# Designing a minibinder against a HAD family phosphatase

The target was a HAD family phosphatase from Candidatus Borkfalkia.

Target sequence: MKGAIFDLDGTLIDSMGLWLDIDREFFAKRNMSVPADYQRSIAHLGFKECAAFTVGQYLPNEKEEDVIAEWREMSLERYAAKDSARYMKPYAAEYLRSLKACGVRLCVATASHPELYEPILRNNGLFSLFDGFTTVDEVRKNKSFPDIFLKSAEKLGLAPADCVVYEDSFVALCSAKSANMRTVAVYDESAAGMVEELKRISDEFIYSFADLL

Starting binder: EDDDDDDDDDDRDFFPPPRGRGSRFNKEYVKEVLENLEEKIEKNPDNDDDVDDDDVDDLREIIEILRKLLRRIR

Backbone model:
């Protein structure tokens, strides 16, 4: 392995835990508990659809655009918080440093945005470890296509076959495999029902980066 | 573009997009990757390229799993 390409949310960052905290706070500000089936109800929805569902089902006197803006502010605050280390996946920082010490080149491949991910990476001393950053917006294709992973390998100056892709998303892992890239599936609680499928399509599956140390 | 000094010029459809709000198991994403794989296998039927036979078998297995996944997401 000469290069490693890392997803952020769900792979290096416990963004599900972060969004569960946001949901708790969001509804608590309205004197509500998070609805019993809320996470299941939004699991297949995009961001705008999630706002429409939430307003339509629970907040009929609020506007979708206001809910979206509030979620944006709450997420920016938590990613940038001094204690944001609590949202790093266990042993992710240690693993990244171990790869860098071995001369492995590191790239981020993310559907996230620099305003979100840069503060948490900088506050945890990880930003400078990466030799490149690739966003879905940069390649203009989501992770159902391999383009972001291929672009990341290019930024590292490496052939795709010399790189390993670390991802929690079944769709993204399928895309990386379709481009003949090696894959490590990283467990995230949002995919607890898919562990067997993730193991079948990936070259490796890990519950924690401690497994690779 | 300089990602370090973000401002209003750097907006997309959603800024910032929330991770974990359905994008992992979005039915449309699963359908999209499935369609892309199916097209990749069926492209150029006149092309007799044996170099990809093992890769084609791997992709067929992935296609099978994706089809089963779509039935479960409903």
């Amino acid at each position: 392995m000469k290069g490693a390409i890392f997803d952020l949310d769900g792979t290096l960052i416990d963004s599900m835990g972060l969004w569960l905290d946001i949901d708790r706070e969001f509804f608590a500000k309205r004197n509500m508990s998070v609805p019993a089936d809320y996470q299941r109800s939004i699991a297949h929805l995009g961001f705008k659809e999630c706002a429409a569902f939430t307003v339509g089902q629970y907040l009929p006197n609020e506007k979708e655009e206001d809910v979206i803006a509030e979620w944006r502010e709450m997420s920016l605050e938590r990613y940038a918080a001094k204690d944001s280390a609590r949202y790093m996946k266990p042993y992710a920082a240690e693993y990244l440093r171990s790869l860098k010490a071995c001369g492995v080149r590191l790239c981020v491949a993310t559907a996230s945005h620099p305003e979100l991910y840069e503060p948490i990476l900088r506050n945890n001393g990880l930003f400078s470890l990466f030799d490149g950053f690739t966003t879905v917006d940069e390649v203009r294709k989501n992770k159902s296509f391999p383009d972001i992973f291929l672009k990341s390998a290019e930024k590292l100056g490496l052939a795709p076959a010399d790189c390993v892709v670390y991802e929690d998303s079944f769709v993204a892992l399928c895309s990386a495999k379709s481009a003949n890239m090696r894959t490590v599936a990283v467990y995230d609680e949002s995919a607890a029902g898919m562990v067997e499928e993730l193991k079948r399509i990936s070259d490796e599956f890990i519950y924690s980066f401690a497994d690779l140390l | 573009e300089d990602d370090d000094d973000d401002d209003d010029d750097d907006d997309r459809d959603f800024f910032p997009p929330p991770r974990g709000r359905g994008s992992r198991f979005n039915k449309e994403y699963v359908k999209e990757v499935l369609e892309n794989l199916e097209e990749k296998i069926e492209k150029n039927p006149d092309n007799d390229d044996d170099v990809d036979d093992d890769d084609v078998d791997d992709l067929r297995e992935i296609i099978e799993i994706l089809r089963k996944l779509l039935r479960r997401i409903r």

All structures and effects on binding described here were computed, and none was tested by experiment.

## The binder's long loop and its helices

The first variant was F14M+N36W. In the binder's loop, F14 lay against target F47 and K48, while N36 in helix 1 touched target F145 and hydrogen-bonded to the backbone of S144. The predicted effect was negative, and the starting design was kept. The variant could not be placed reliably on the target. Losing either the aromatic ring or the small polar amide may have been responsible.

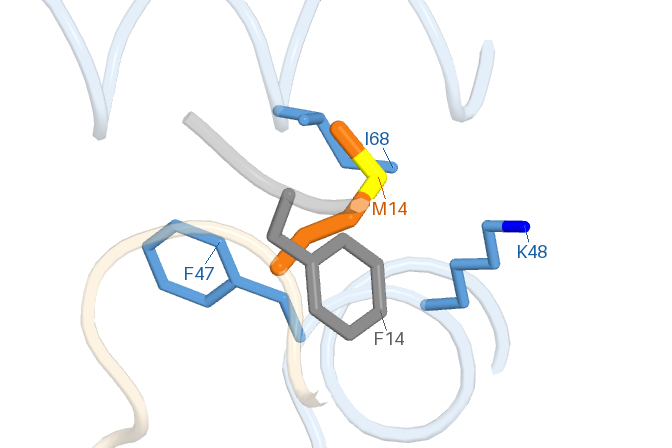
Binder change F14M near target F47, K48 and I68, with the old side chain gray, the new one orange and target residues blue. Throughout, dashed lines are the polar contacts of just the one model drawn; the discussion ignores those that don't recur across predictions.

In D4R+L59Q, the binder's loop residue D4 had no regular partner, and L59 in helix 2 rested on target S178. This variant ranked worse, and its binding position was uncertain. A polar glutamine may have been a poor substitute for leucine, though the charge reversal could also have mattered.

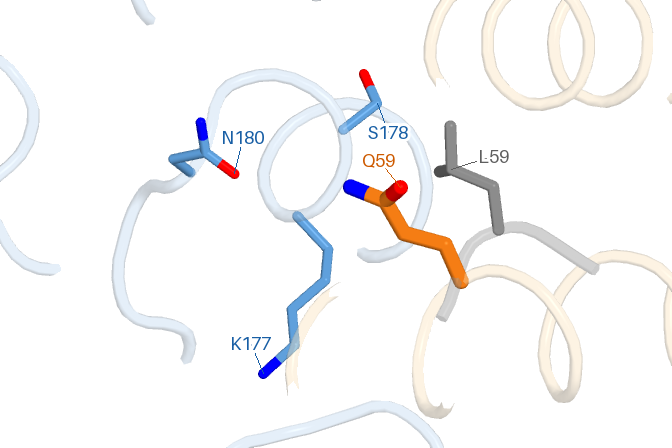
Binder change L59Q beside target K177, S178 and N180.

Next came D6E+D55H. Binder D6, in the loop, made no lasting contact, and D55 in helix 2 only grazed target N180. The modelled interface improved, and both changes were carried forward. E6 remained free, while H55 lay against target N180 and hydrogen-bonded to it. A histidine ring offers both surface and polar atoms, which could explain the gain, but neither change was tested alone.

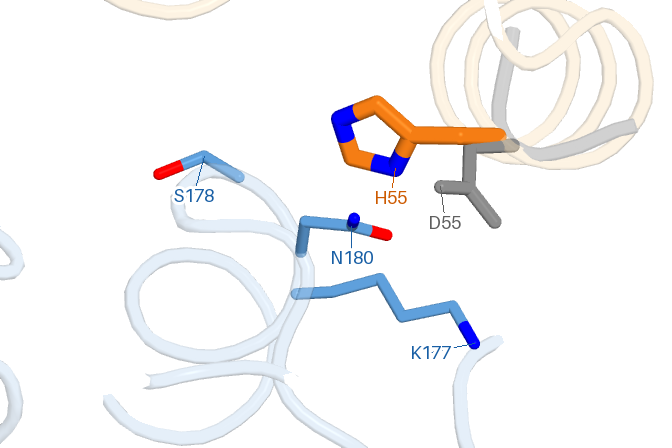
Binder change D55H near target K177, S178 and N180, with the old binder overlaid on the new pose.

## The loop near target D7, D9 and D168

R24K replaced a binder arginine that formed a salt bridge with target D168. Predicted affinity rose, making this the best design so far. K24 paired with both D7 and D168 of the target, hydrogen-bonded to the backbone of D9 and touched S169. Binder P17 also gained contacts with target W19 and S75, although binder Y29 left target N142. Since the charge was unchanged, the likely advantage was shape: lysine's compact ammonium group may fit among these acids better than arginine's broad guanidinium.

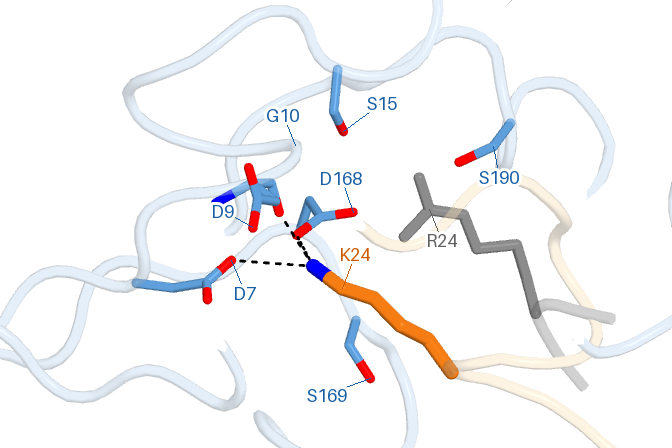
Binder change R24K among target D7, D9, D168 and S169.

G22Y put a large ring on a loop position whose backbone hydrogen-bonded to that of target A43. The modelled interface deteriorated. Y22 found no stable partner, and binder P17 lost its contacts with target W19 and S75. Glycine permits backbone angles that other residues disfavor, and the loop may have needed that freedom.

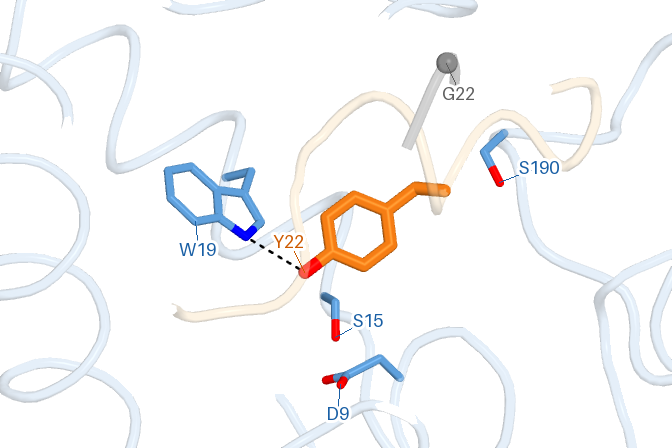
Binder change G22Y near target D9, S15, W19 and S190, with the old binder overlaid on the new pose.

## Helix 2 and the target helices facing it

L59H returned to the binder leucine beside target S178, this time as a single change. Predicted affinity fell sharply. H59 did hydrogen-bond to target N180 and the backbone of K177, but the binder's loop lost contacts with target W19, S75 and L116. New hydrogen bonds need not be a net gain, because polar groups must give up water to form them.

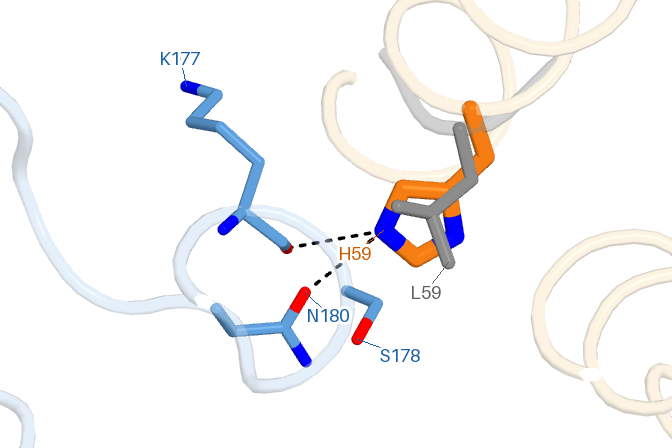
Binder change L59H beside target K177, S178 and N180.

L59S tried a small polar residue in place of the same leucine against target S178. It ranked far worse than the best design so far and gave no dependable placement. Taken with the glutamine and histidine variants, this suggested that position 59 needed hydrophobic bulk, perhaps to support the binder's own helices as well as to touch the target.

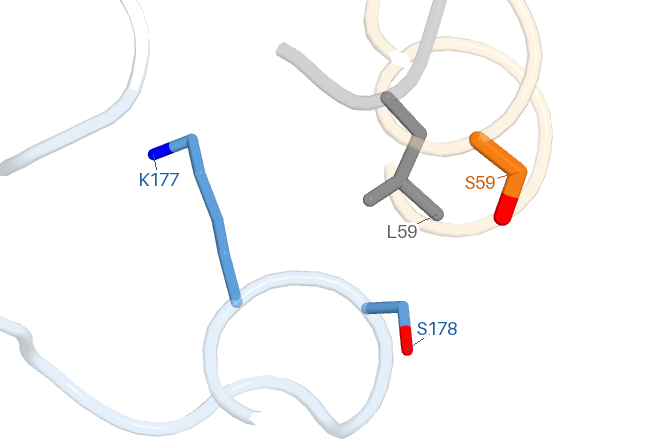
Binder change L59S beside target K177 and S178.

H55N+I65S altered two places on helix 2. Binder H55 had touched target S178 and N180, and I65 had sat against target F170 and R200. The predicted effect was strongly negative, with the complex too uncertain for contacts to be read. Serine probably could not cover the target's F170 ring as isoleucine had, although the loss of histidine may have shared the blame.

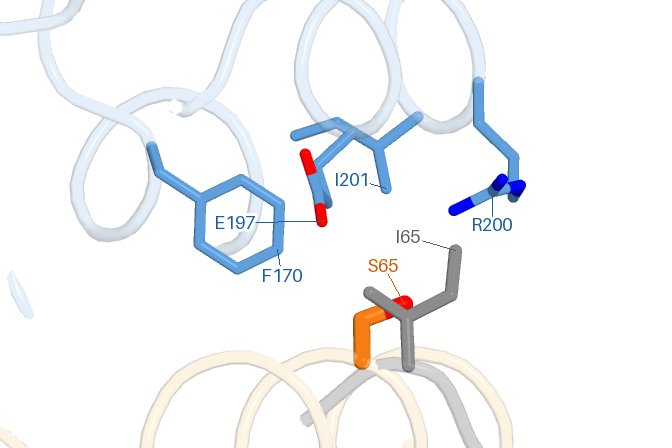
Binder change I65S near target F170, E197, R200 and I201.

E61A+R72D changed charged residues on the same helix, where binder E61 formed a salt bridge with target R200, and binder R72 with target E197. Predicted affinity fell. Neither A61 nor D72 kept a regular partner, and loop contacts were lost, though binder D58 now touched target K177. Charge complementarity probably mattered: alanine cannot form a salt bridge, and aspartate would tend to repel a glutamate.

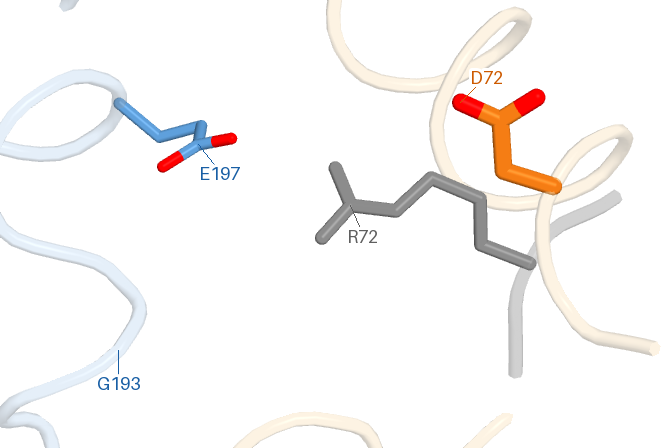
Binder change R72D near target G193 and E197.

I62W enlarged a binder residue nestled among target C174, K177 and I201. The modelled interface deteriorated greatly. W62 still touched C174 and K177 but traded I201 for S178, and the binder shifted on the target, with contacts changing as far away as the loop. Tryptophan was probably too large for the space that isoleucine filled.

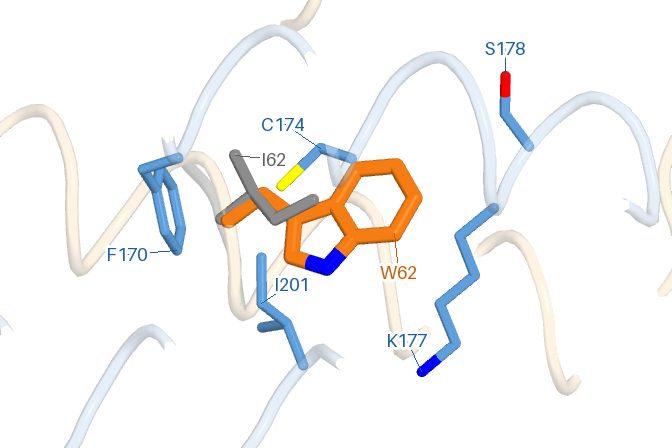
Binder change I62W among target F170, C174, K177, S178 and I201, with the old binder overlaid on the new pose.

## The loop and helix 1

In F15H+L37E, the binder's loop residue F15 had contacted target H113 and D137, and L37 in helix 1 had contacted target S178. The pair ranked far worse, and no trustworthy arrangement of the complex emerged. Both changes made a hydrophobic position more polar. Partly burying a glutamate could have been costly, but its effect was not isolated.

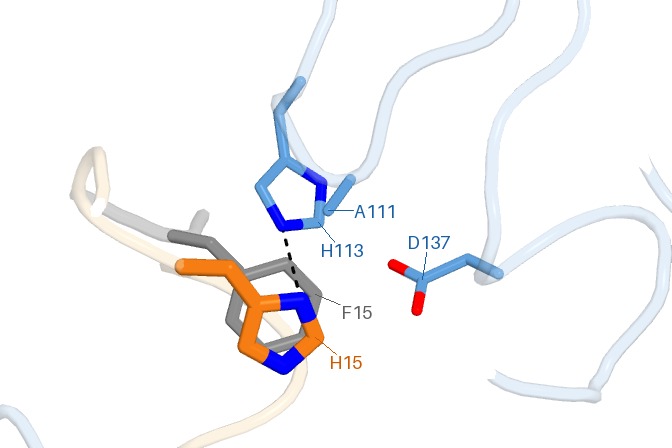
Binder change F15H near target A111, H113 and D137.

P16A+G20S lay entirely within the loop. Binder P16 had leaned on target F47, while G20 only brushed target I42, A43 and L45. The predicted effect was positive, and both changes joined the best design so far. A16 touched target W19 as well as F47, and S20 met target A43 and hydrogen-bonded to the backbone of L45. Binder Y29 also regained target N142. Removing proline's constraint and adding a small polar side chain may together have let the loop settle closer.

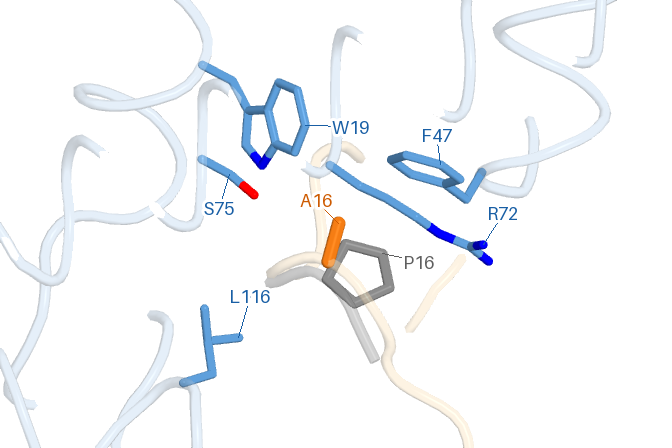
Binder change P16A among target W19, F47, R72, S75 and L116.

S23W+E32Q followed. Binder S23 had no persistent contact, whereas E32 in helix 1 hydrogen-bonded to target N142 and S144 and lay against S144 and F145. Predicted affinity fell. W23 reached target F170 and M194, but Q32 lost the hydrogen bonds despite still touching S144 and F145. Binder K24 also lost its bonds to target D7, D9 and D168. The bulky tryptophan may have pulled its neighbor out of place, and neutral glutamine may have been a weaker acceptor than glutamate.

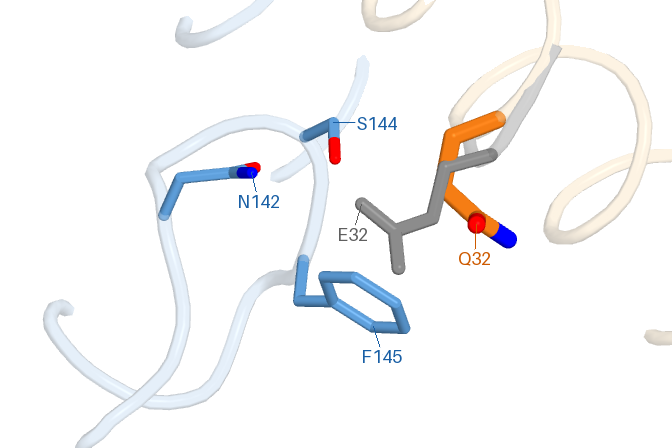
Binder change E32Q beside target N142, S144 and F145.

F14Y+V30W enlarged binder F14, which by then rested on target R72, and binder V30, which lay at the edge of contact with target V171. The predicted effect was strongly negative. Y14 touched target I68 instead, and W30 lay against target V171 and M194. Meanwhile, binder K24 lost its links to target D7, D9 and S169. As in the previous variant, added hydrophobic contact seemed to come at the expense of the lysine's position, though either change could have caused this.

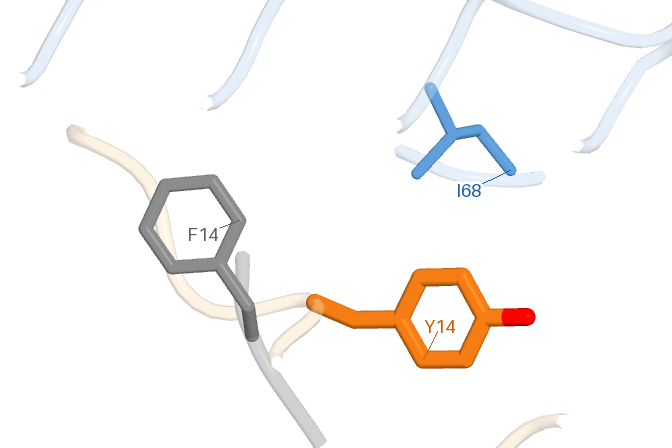
Binder change F14Y near target I68, with the old binder overlaid on the new pose.

K24R+Y29A restored arginine in the loop and trimmed a ring from helix 1. Binder K24 had engaged target D7, D9, D168 and S169, and Y29 had touched target N142 and V171. The variant ranked worse. R24 merely skimmed S169, with no salt bridge, and A29 kept only V171. Gains by binder H55 and L59 at target S178 did not compensate. This agreed with the earlier preference for lysine, although removing the tyrosine may also have contributed.

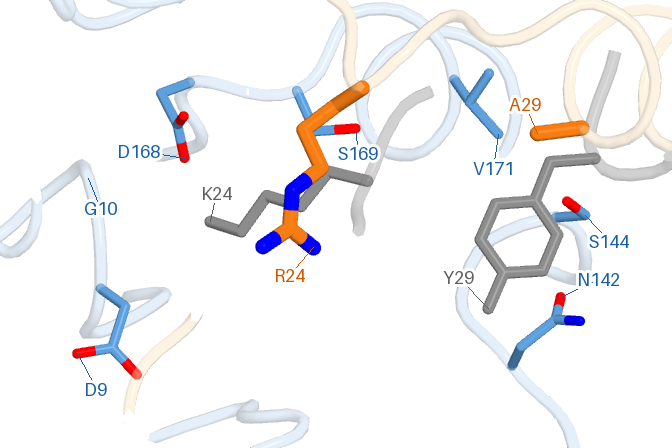
Binder changes K24R+Y29A near target D9, N142, D168, S169 and V171.

## The whole interface

The best design overall came from the P16A+G20S variant and carried D6E+P16A+G20S+R24K+D55H. It ranked far better than the start, and its interface was predicted with confidence.

Final binder: EDDDDEDDDDDRDFFAPPRSRGSKFNKEYVKEVLENLEEKIEKNPDNDDDVDDDHVDDLREIIEILRKLLRRIR

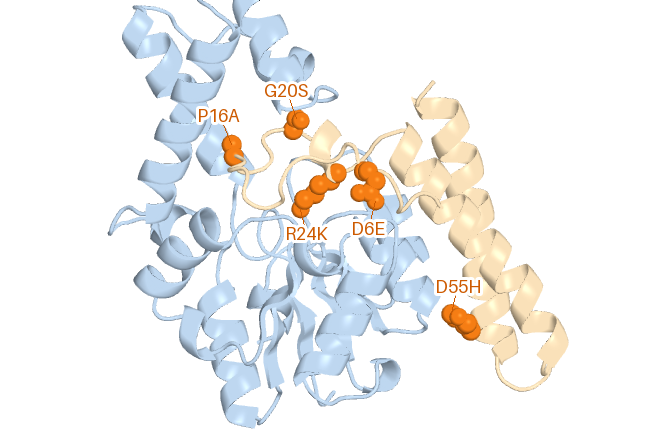
The final complex, with the target pale blue, the binder pale orange and side chains that differ from the start as orange spheres.

The predictions favored lysine at binder position 24, reaching target D7, D9 and D168; this was the only gain traced to a single change. Nearby they favored small residues: G22 against target A43, and A16 and S20 as a pair. In the final model, binder P17 and R19 also lay against target W19, and R19 paired with target D23, though neither was varied.

Along the helices, the favored designs kept aliphatic side chains at binder L37, L59, I62 and I65, near target F170, C174 and S178. They also kept polar partners: binder E32 for target N142 and S144, H55 for target N180, E61 for target R200, and R72 for target E197. Of these binder positions, only 59 and 62 were tested alone.

The predictions argued against polar replacements at 59, large rings at 22 or 62, and removing the helix 2 salt bridges together. They also disfavored variants that added bulk and new contacts while K24 lost its own.